# Tuning a minibinder against a glutaredoxin family protein

The starting design is a 75-residue minibinder that sits across a strand, a loop and a helix of its target, a glutaredoxin family protein from Planctomycetota.

Target sequence: MKVILYTRQGCHLCEDAEKLLREHGATPDLIDIDADPALREQFNVCVPVVEIDGRIRFRGRVDPLLLRRLLHR

Starting binder: SSKFAKLSKKDREKAINIIRKVAKKSPIPLILSEVYIAVKKEFKKKFKLTDDEVYDVVMDILELYPIEGYDPFNN

Computed backbone of the complex, before any changes:
Amino acid sequence: MKVILYTRQGCHLCEDAEKLLREHGATPDLIDIDADPALREQFNVCVPVVEIDGRIRFRGRVDPLLLRRLLHR
Amino acid sequence: SSKFAKLSKKDREKAINIIRKVAKKSPIPLILSEVYIAVKKEFKKKFKLTDDEVYDVVMDILELYPIEGYDPFNN
């Protein structure tokens, strides 16, 4: 299972998403969208974005029940 | 086990229509989690579903039917 968290500096929702992912036993790869002009264009300040196995599963807020289902079922 | 398939024909049609209305009202295309969050309370009440069963029903509908305003590529 591959978990990616698209994030940027100073983003409180991004910090909350990372904490929740780690609390549920995920080890997200963190990608700073400001390090790549293509990523900045793609996400348009829509961080956090959680991608699991190549699909975007959450934008903004992460639902804990849905996260448990995606990570542990 | 497909909880959607076990709903009555009338309830399946209601569920599909609720999702269509939610997705059509959105100014941007919705992803799965956003559809789920938007319909969870109503689906639990109307169809007597648990949180997990609502998720299964939403997934089934989004896979089986074209829904205007839903983004299938980020599902």

Along the target's strand, binder Ile31 lies against Arg57, Phe58 and Arg59, with Pro29, Ser33 and Glu34 adding polar contacts nearby. The binder's tail reaches the same strand. At the target's loop, binder Ile37 and Lys40 meet Asp63. The target's helix presents Leu65, Leu66 and Arg69 to the binder's second and third helices.

All structures and binding effects here are computed, and confirming them would take experiments. Each variant makes one or more swaps in the best design so far, the incumbent, and is compared with it.

## L30F and D52A

Binder Leu30, in a loop, grazes target Arg59, while Asp52 in the third helix forms a salt bridge with target Arg69. The double swap ranks lower, so the starting design stays. The variant cannot be placed reliably on the target. Losing the salt bridge is a plausible cost, though the bulkier residue at position 30 could also matter.

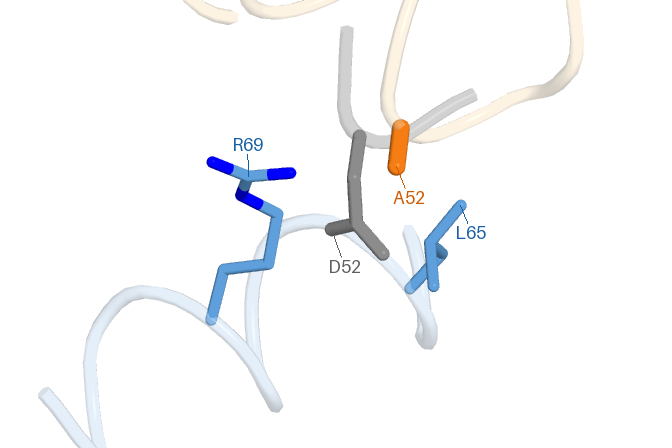
D52A beside target Leu65 and Arg69, with the old side chain in gray, the new one in orange and target residues in blue. Each close-up shows one of several predicted models, with close polar atoms joined by dashes; a bond that most other predictions lack is treated as absent in the text.

## L32F, I37L and D52E

In the binder's second helix, Leu32 has no consistent target contact and Ile37 rests on target Asp63. Binder Asp52 pairs with target Arg69. This variant is predicted to bind better and becomes the incumbent.

Phe32 now reaches target Leu66, Leu37 touches target Arg61 and Asp63, and Glu52 lies against target Leu65. Binder Asn74 also gains a hydrogen bond to the backbone of target Ile56. Better coverage of the target's leucines may explain the gain, but no single swap can take the credit.

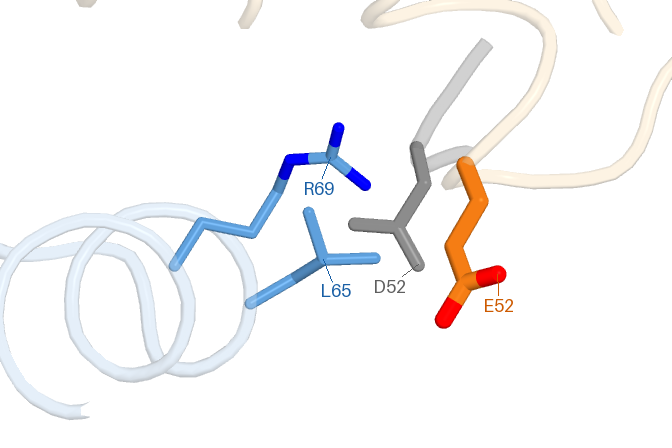
D52E with target Leu65 and Arg69.

## Y55D

Tyr55, in the binder's third helix, lies against target Leu66 and Arg69. With aspartate there, the modelled interaction gets much weaker, and the swap is dropped. No dependable bound arrangement emerges. A short, charged side chain probably cannot replace the broad surface that the ring offers the target's helix.

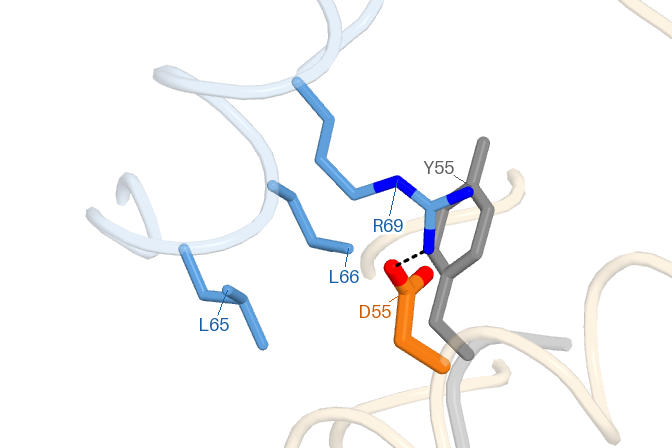
Y55D with target Leu65, Leu66 and Arg69.

## E34R

Glu34, in the binder's second helix, makes a salt bridge with target Arg59. Reversing its charge is computed to be strongly unfavorable, so glutamate stays. The variant's position on the target is uncertain, but the likely problem is electrostatic: an attractive pair gives way to neighboring positive charges.

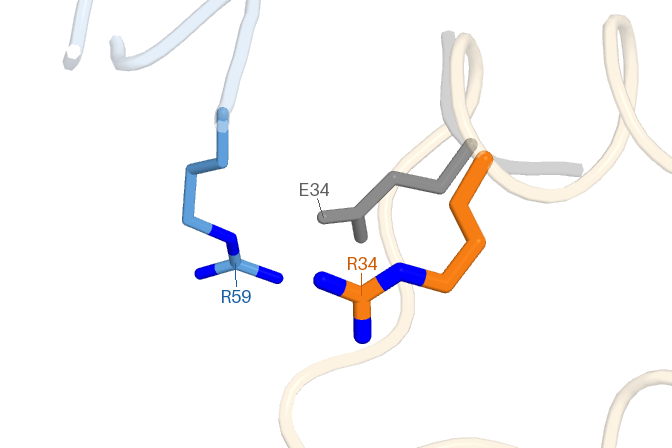
E34R near target Arg59, with the variant laid onto the earlier design's pose.

## E52I

In the incumbent, binder Glu52 leans on target Leu65. Isoleucine in its place ranks lower and is not kept. The new side chain only skims target Leu65 and Arg69, and binder Asn74 loses its hydrogen bond to target Ile56. Although isoleucine is hydrophobic, a flexible acid may be better suited to a spot between a leucine and an arginine.

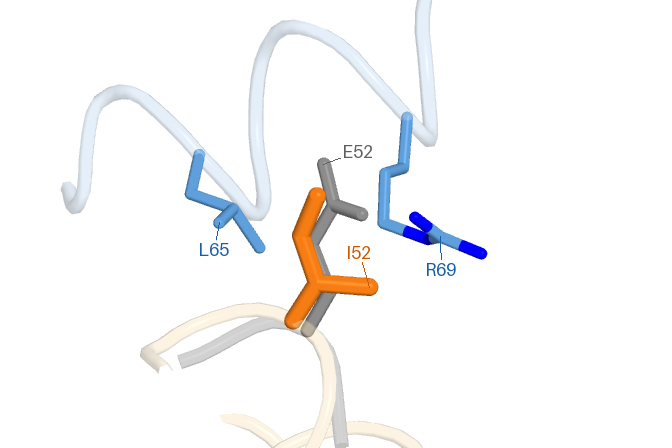
E52I with target Leu65 and Arg69.

## Y36Q

Tyr36 extends from the binder's second helix onto target Leu66. The glutamine variant is predicted to bind far worse, and the incumbent holds. Its contacts cannot be assigned with confidence. Glutamine is polar and flexible, and probably makes a poor cover for a leucine compared with a flat aromatic ring.

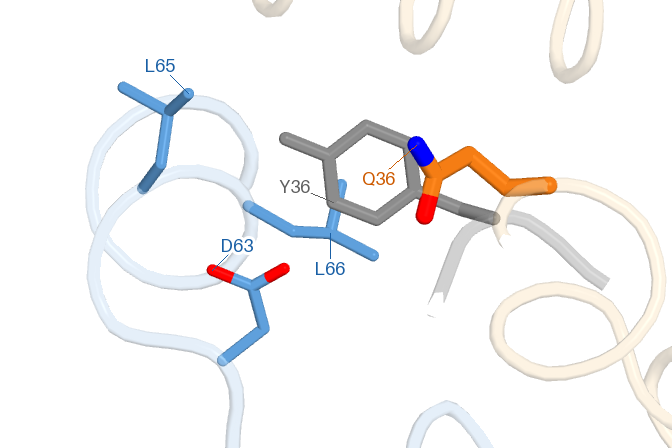
Y36Q with target Asp63, Leu65 and Leu66.

## Y36F

This swap removes just the hydroxyl from binder Tyr36, the same residue that sits on target Leu66. The variant ranks about level, so tyrosine remains. Phe36 contacts target Leu66 and Asp63. Read alongside the glutamine result, this suggests that the ring does the useful work and the hydroxyl is dispensable.

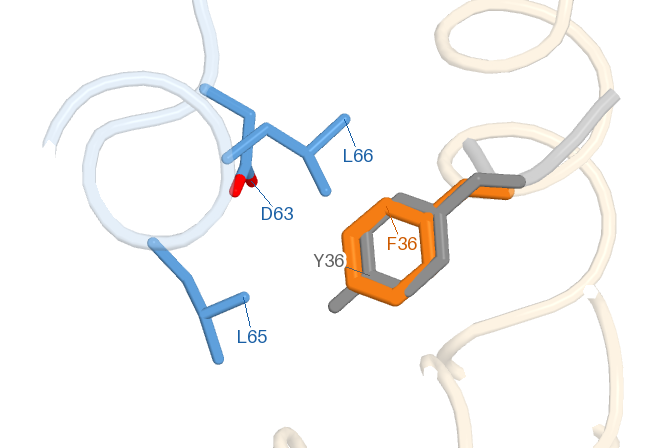
Y36F with target Asp63, Leu65 and Leu66.

## F32V

Binder Phe32 also contacts target Leu66. Shrinking it to valine makes the modelled interaction far weaker, and phenylalanine is retained. The variant has no well-defined placement on the target. Valine may be too short to reach Leu66, which would fit with the original leucine's lack of a lasting contact here.

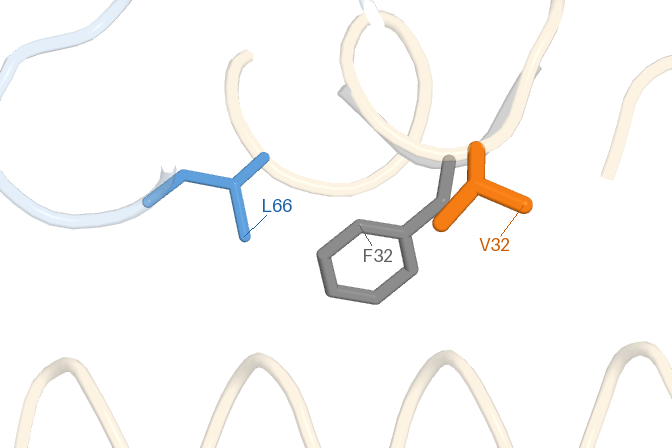
F32V beside target Leu66.

## L37I

Binder Leu37 touches Arg61 and Asp63 in the target's loop, and this swap restores the starting isoleucine. It ranks higher, giving a new incumbent that still carries Phe32 and Glu52.

Ile37 contacts only target Asp63, and binder Asp56 loses its salt bridge with target Arg69, so the contacts do not explain the gain. The result does suggest that the earlier triple swap advanced despite I37L: a favorable combination can carry an unhelpful member.

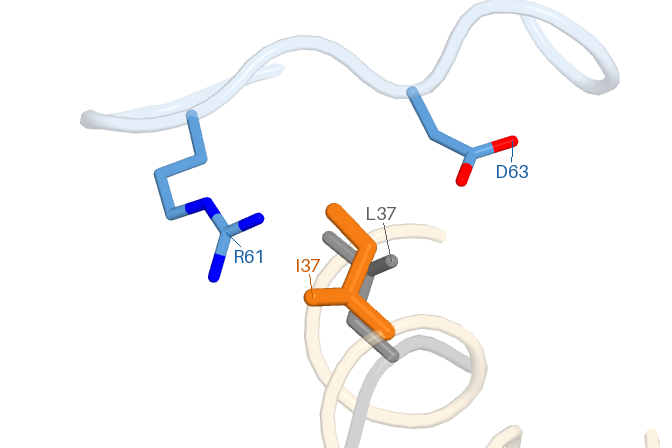
L37I with target Arg61 and Asp63.

## I37T

Binder Ile37, resting on target Asp63, becomes threonine, which is similarly branched but smaller and more polar. The swap is computed to be unfavorable and is discarded. Thr37 makes only faint contact with Asp63, so its hydroxyl apparently fails to make up for the lost bulk.

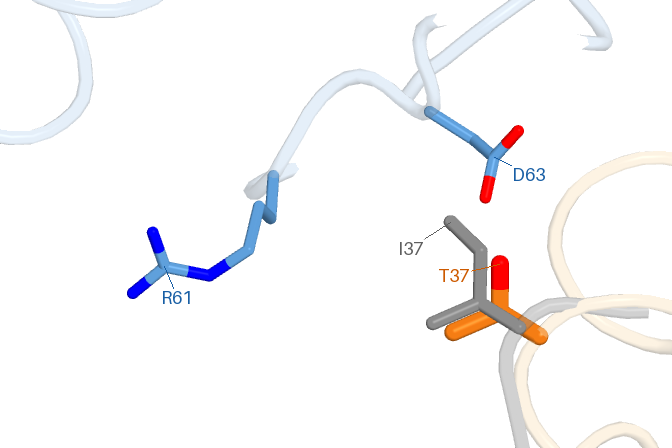
I37T with target Arg61 and Asp63.

## P29K, I37W and E52D

Pro29, in a binder loop, hydrogen-bonds through its backbone to target Arg59. Ile37 meets target Asp63, and in this incumbent Glu52 both touches target Leu65 and forms a salt bridge with Arg69. Together the swaps rank lower, and none is carried forward.

Lys29 keeps the backbone bond, Asp52 keeps both partners, and binder Asp56 regains its bridge to Arg69. However, Trp37 hardly engages Asp63, binder Glu34 loses its packing against Arg59, and binder Asn75 loses a backbone hydrogen bond to target Arg57. A poorly fitting tryptophan is one possible cause, though this variant does not isolate it.

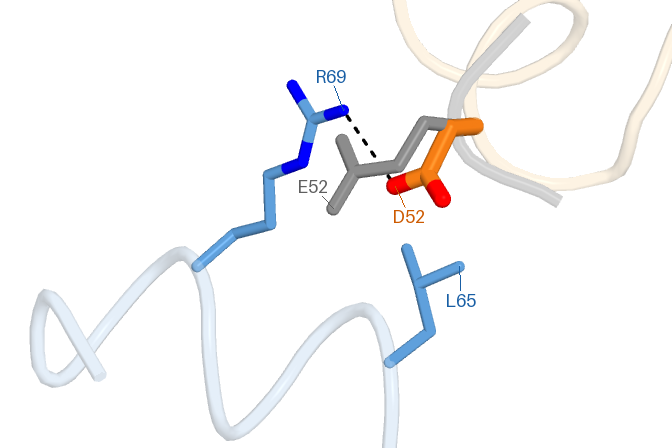
E52D with target Leu65 and Arg69.

## A38G

Ala38, in the binder's second helix, makes no regular contact with the target. Trimming it to glycine is predicted to improve binding, and the variant takes over as incumbent. Gly38 brushes target Arg61, and neighboring Ile37 now settles against that arginine too. Glycine usually costs a helix some stability, but removing the methyl group may let the target's loop approach more closely.

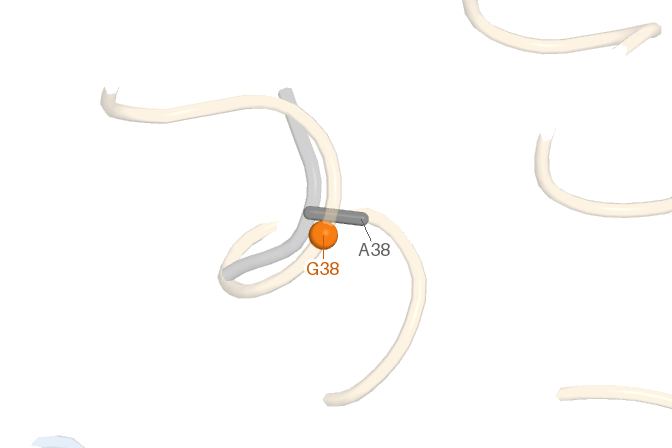
A38G, with no target residue close enough to be drawn.

## I37Y and N75E

Binder Ile37 now contacts target Arg61 and Asp63, while Asn75, at the tip of the tail, lightly touches target Arg55 and Arg57. This pair of swaps ranks far lower and is set aside.

Tyr37 keeps the Arg61 contact but loses Asp63. Glu75 merely grazes Arg55, forming no salt bridge despite their opposite charges. Either swap could be responsible, although tyrosine repeats tryptophan's pattern of a large ring at position 37 giving up close contact with Asp63.

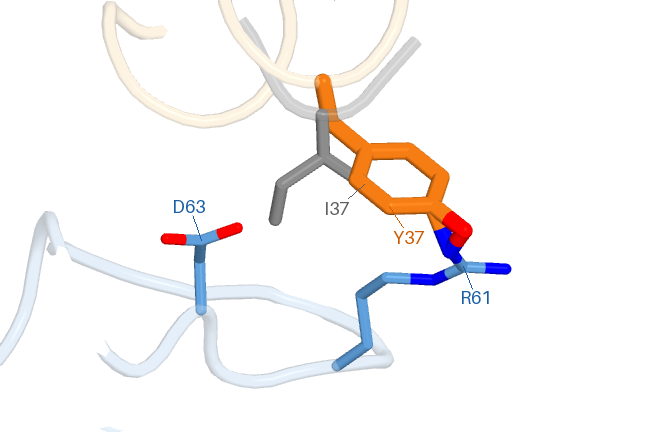
I37Y with target Arg61 and Asp63.

## D51P

Asp51, in the binder's third helix, has only marginal contact with target Leu65. Proline leaves predicted binding essentially unchanged, and the incumbent keeps aspartate. Pro51 is just as loosely associated with Leu65, suggesting that this position contributes little to the interface.

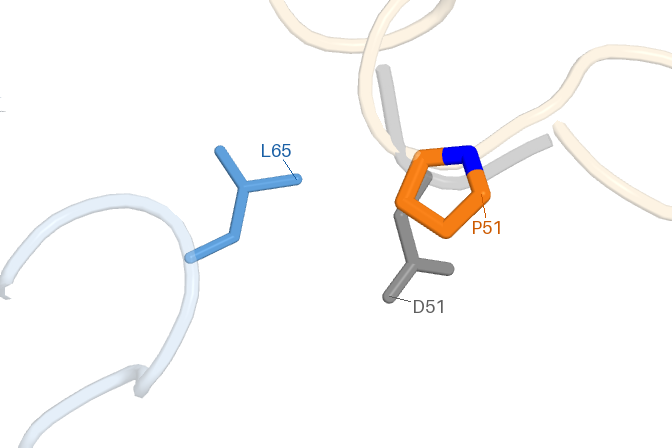
D51P beside target Leu65.

## S33V, E34D and F73Y

Ser33, in the binder's second helix, hydrogen-bonds to the backbone of target Arg57 and touches Phe58. Glu34 lies along target Arg59 in a salt bridge, and Phe73 in the tail skims target Arg55. The combination is computed to be highly unfavorable, leaving the incumbent in place.

The model offers no trustworthy view of the new contacts. Valine lacks serine's hydrogen-bonding hydroxyl, and aspartate has less reach than glutamate. Either could loosen the hold on the target's strand, and an effect from Tyr73 cannot be excluded.

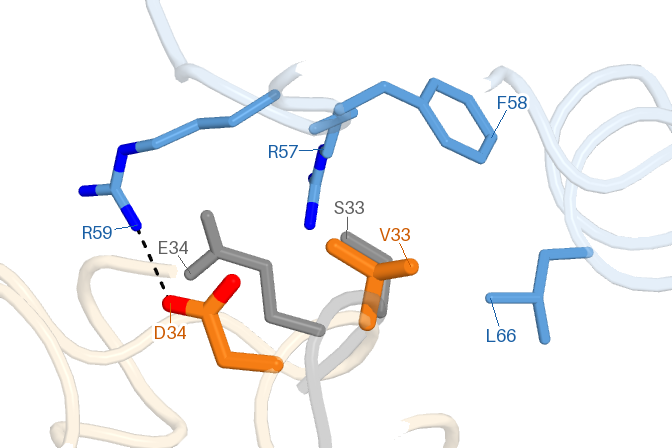
S33V and E34D with target Arg57, Phe58, Arg59 and Leu66.

## N75Q

The binder's terminal Asn75 sits loosely by target Arg55 and Arg57. Lengthening it to glutamine ranks about the same, so the incumbent is unchanged. Gln75 makes a backbone hydrogen bond to Arg57, but such a bond at a mobile chain end may be worth little.

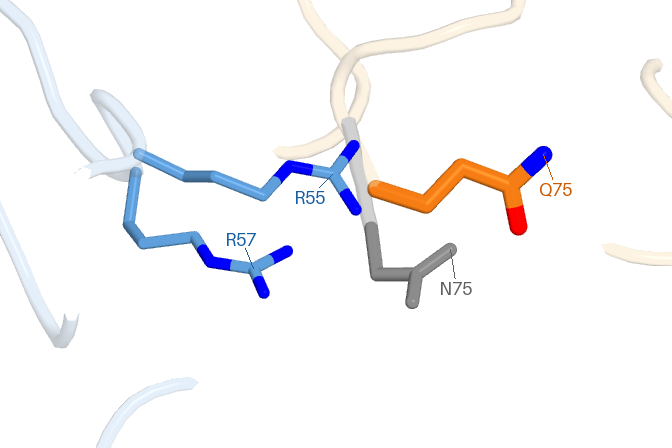
N75Q with target Arg55 and Arg57.

## Y55E

Binder Tyr55 spans Leu65, Leu66 and Arg69 on the target's helix. With glutamate here, the design is predicted to bind much worse, and tyrosine stays.

Glu55 lies against Arg69 and forms a salt bridge with it, but the leucine contacts vanish, and binder Ile37 loses touch with target Arg61. As with aspartate at this position, a complementary charge seems a poor trade for the ring's hydrophobic coverage.

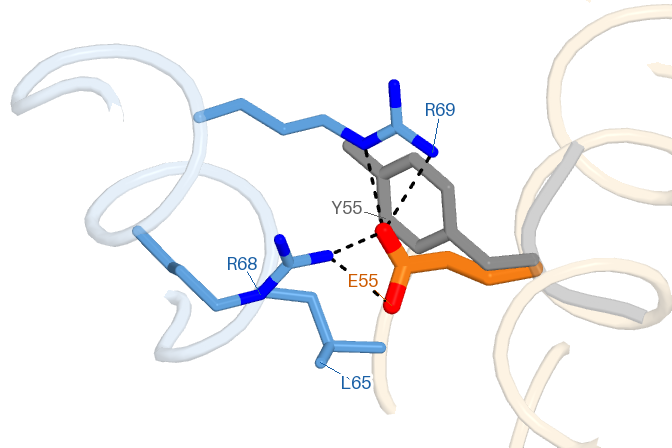
Y55E with target Leu65, Arg68 and Arg69, with the old binder laid onto the new pose.

## P72K and N75Q

Both swaps fall in the binder's tail, where Pro72 has no persistent target contact and Asn75 brushes target Arg55 and Arg57. The modelled interaction gets stronger, and both are adopted.

Lys72 also lacks a steady partner, while Gln75 makes a backbone hydrogen bond to target Arg55. Since N75Q alone was neutral, P72K appears to matter, by itself or in combination. Replacing the rigid proline may let the tail settle differently along the strand.

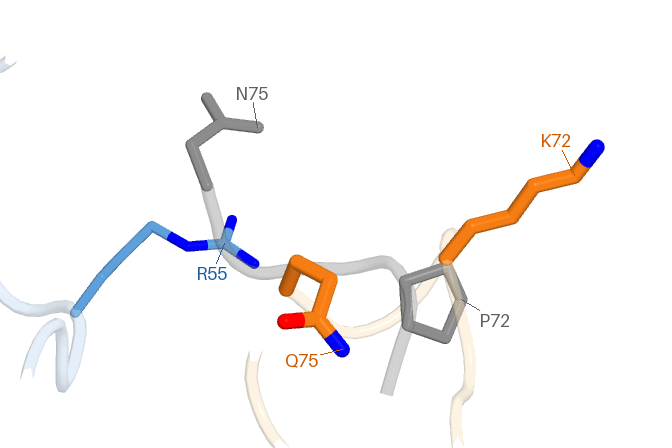
N75Q and P72K with target Arg55, with the old binder laid onto the new pose.

## The resulting design

The best design overall carries L32F, A38G, D52E, P72K and N75Q. It ranks far higher than the start, and its interface is predicted with confidence.

Final binder: SSKFAKLSKKDREKAINIIRKVAKKSPIPLIFSEVYIGVKKEFKKKFKLTDEEVYDVVMDILELYPIEGYDKFNQ

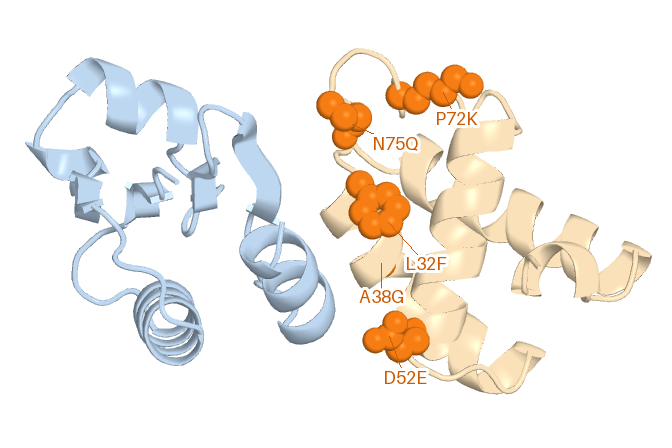
The whole final complex, with the target in pale blue, the binder in pale orange and side chains that differ from the start as orange spheres.

## What this target wants from a binder

The predictions favor aromatic cover for the target's helix. Binder Phe32, Tyr36 and Tyr55 converge on target Leu66, with Tyr55 also reaching Leu65 and Arg69. Phenylalanine serves about as well at position 36, but valine at 32, glutamine at 36 and either acid at 55 carry large predicted penalties.

Around that patch, the favored design matches charges: binder Glu34 with target Arg59, Glu52 with Arg69, and Lys40 with Asp63. Avoid arginine at 34 and isoleucine at 52. On the target's strand, it preserves the packing of binder Ile31 and the hydrogen bonds from Ser33 and the backbone of Pro29, although none of these, nor Lys40, was varied alone.

Beside the target's loop, the predictions prefer isoleucine at binder position 37 to leucine or threonine, with glycine next door at 38. Large rings at 37 appear only in lower-ranking combinations. In the tail they favor Lys72 together with Gln75, whose backbone bonds to target Arg55. Above all, they favor keeping the rings over the target's leucines, even when giving one up would buy a salt bridge.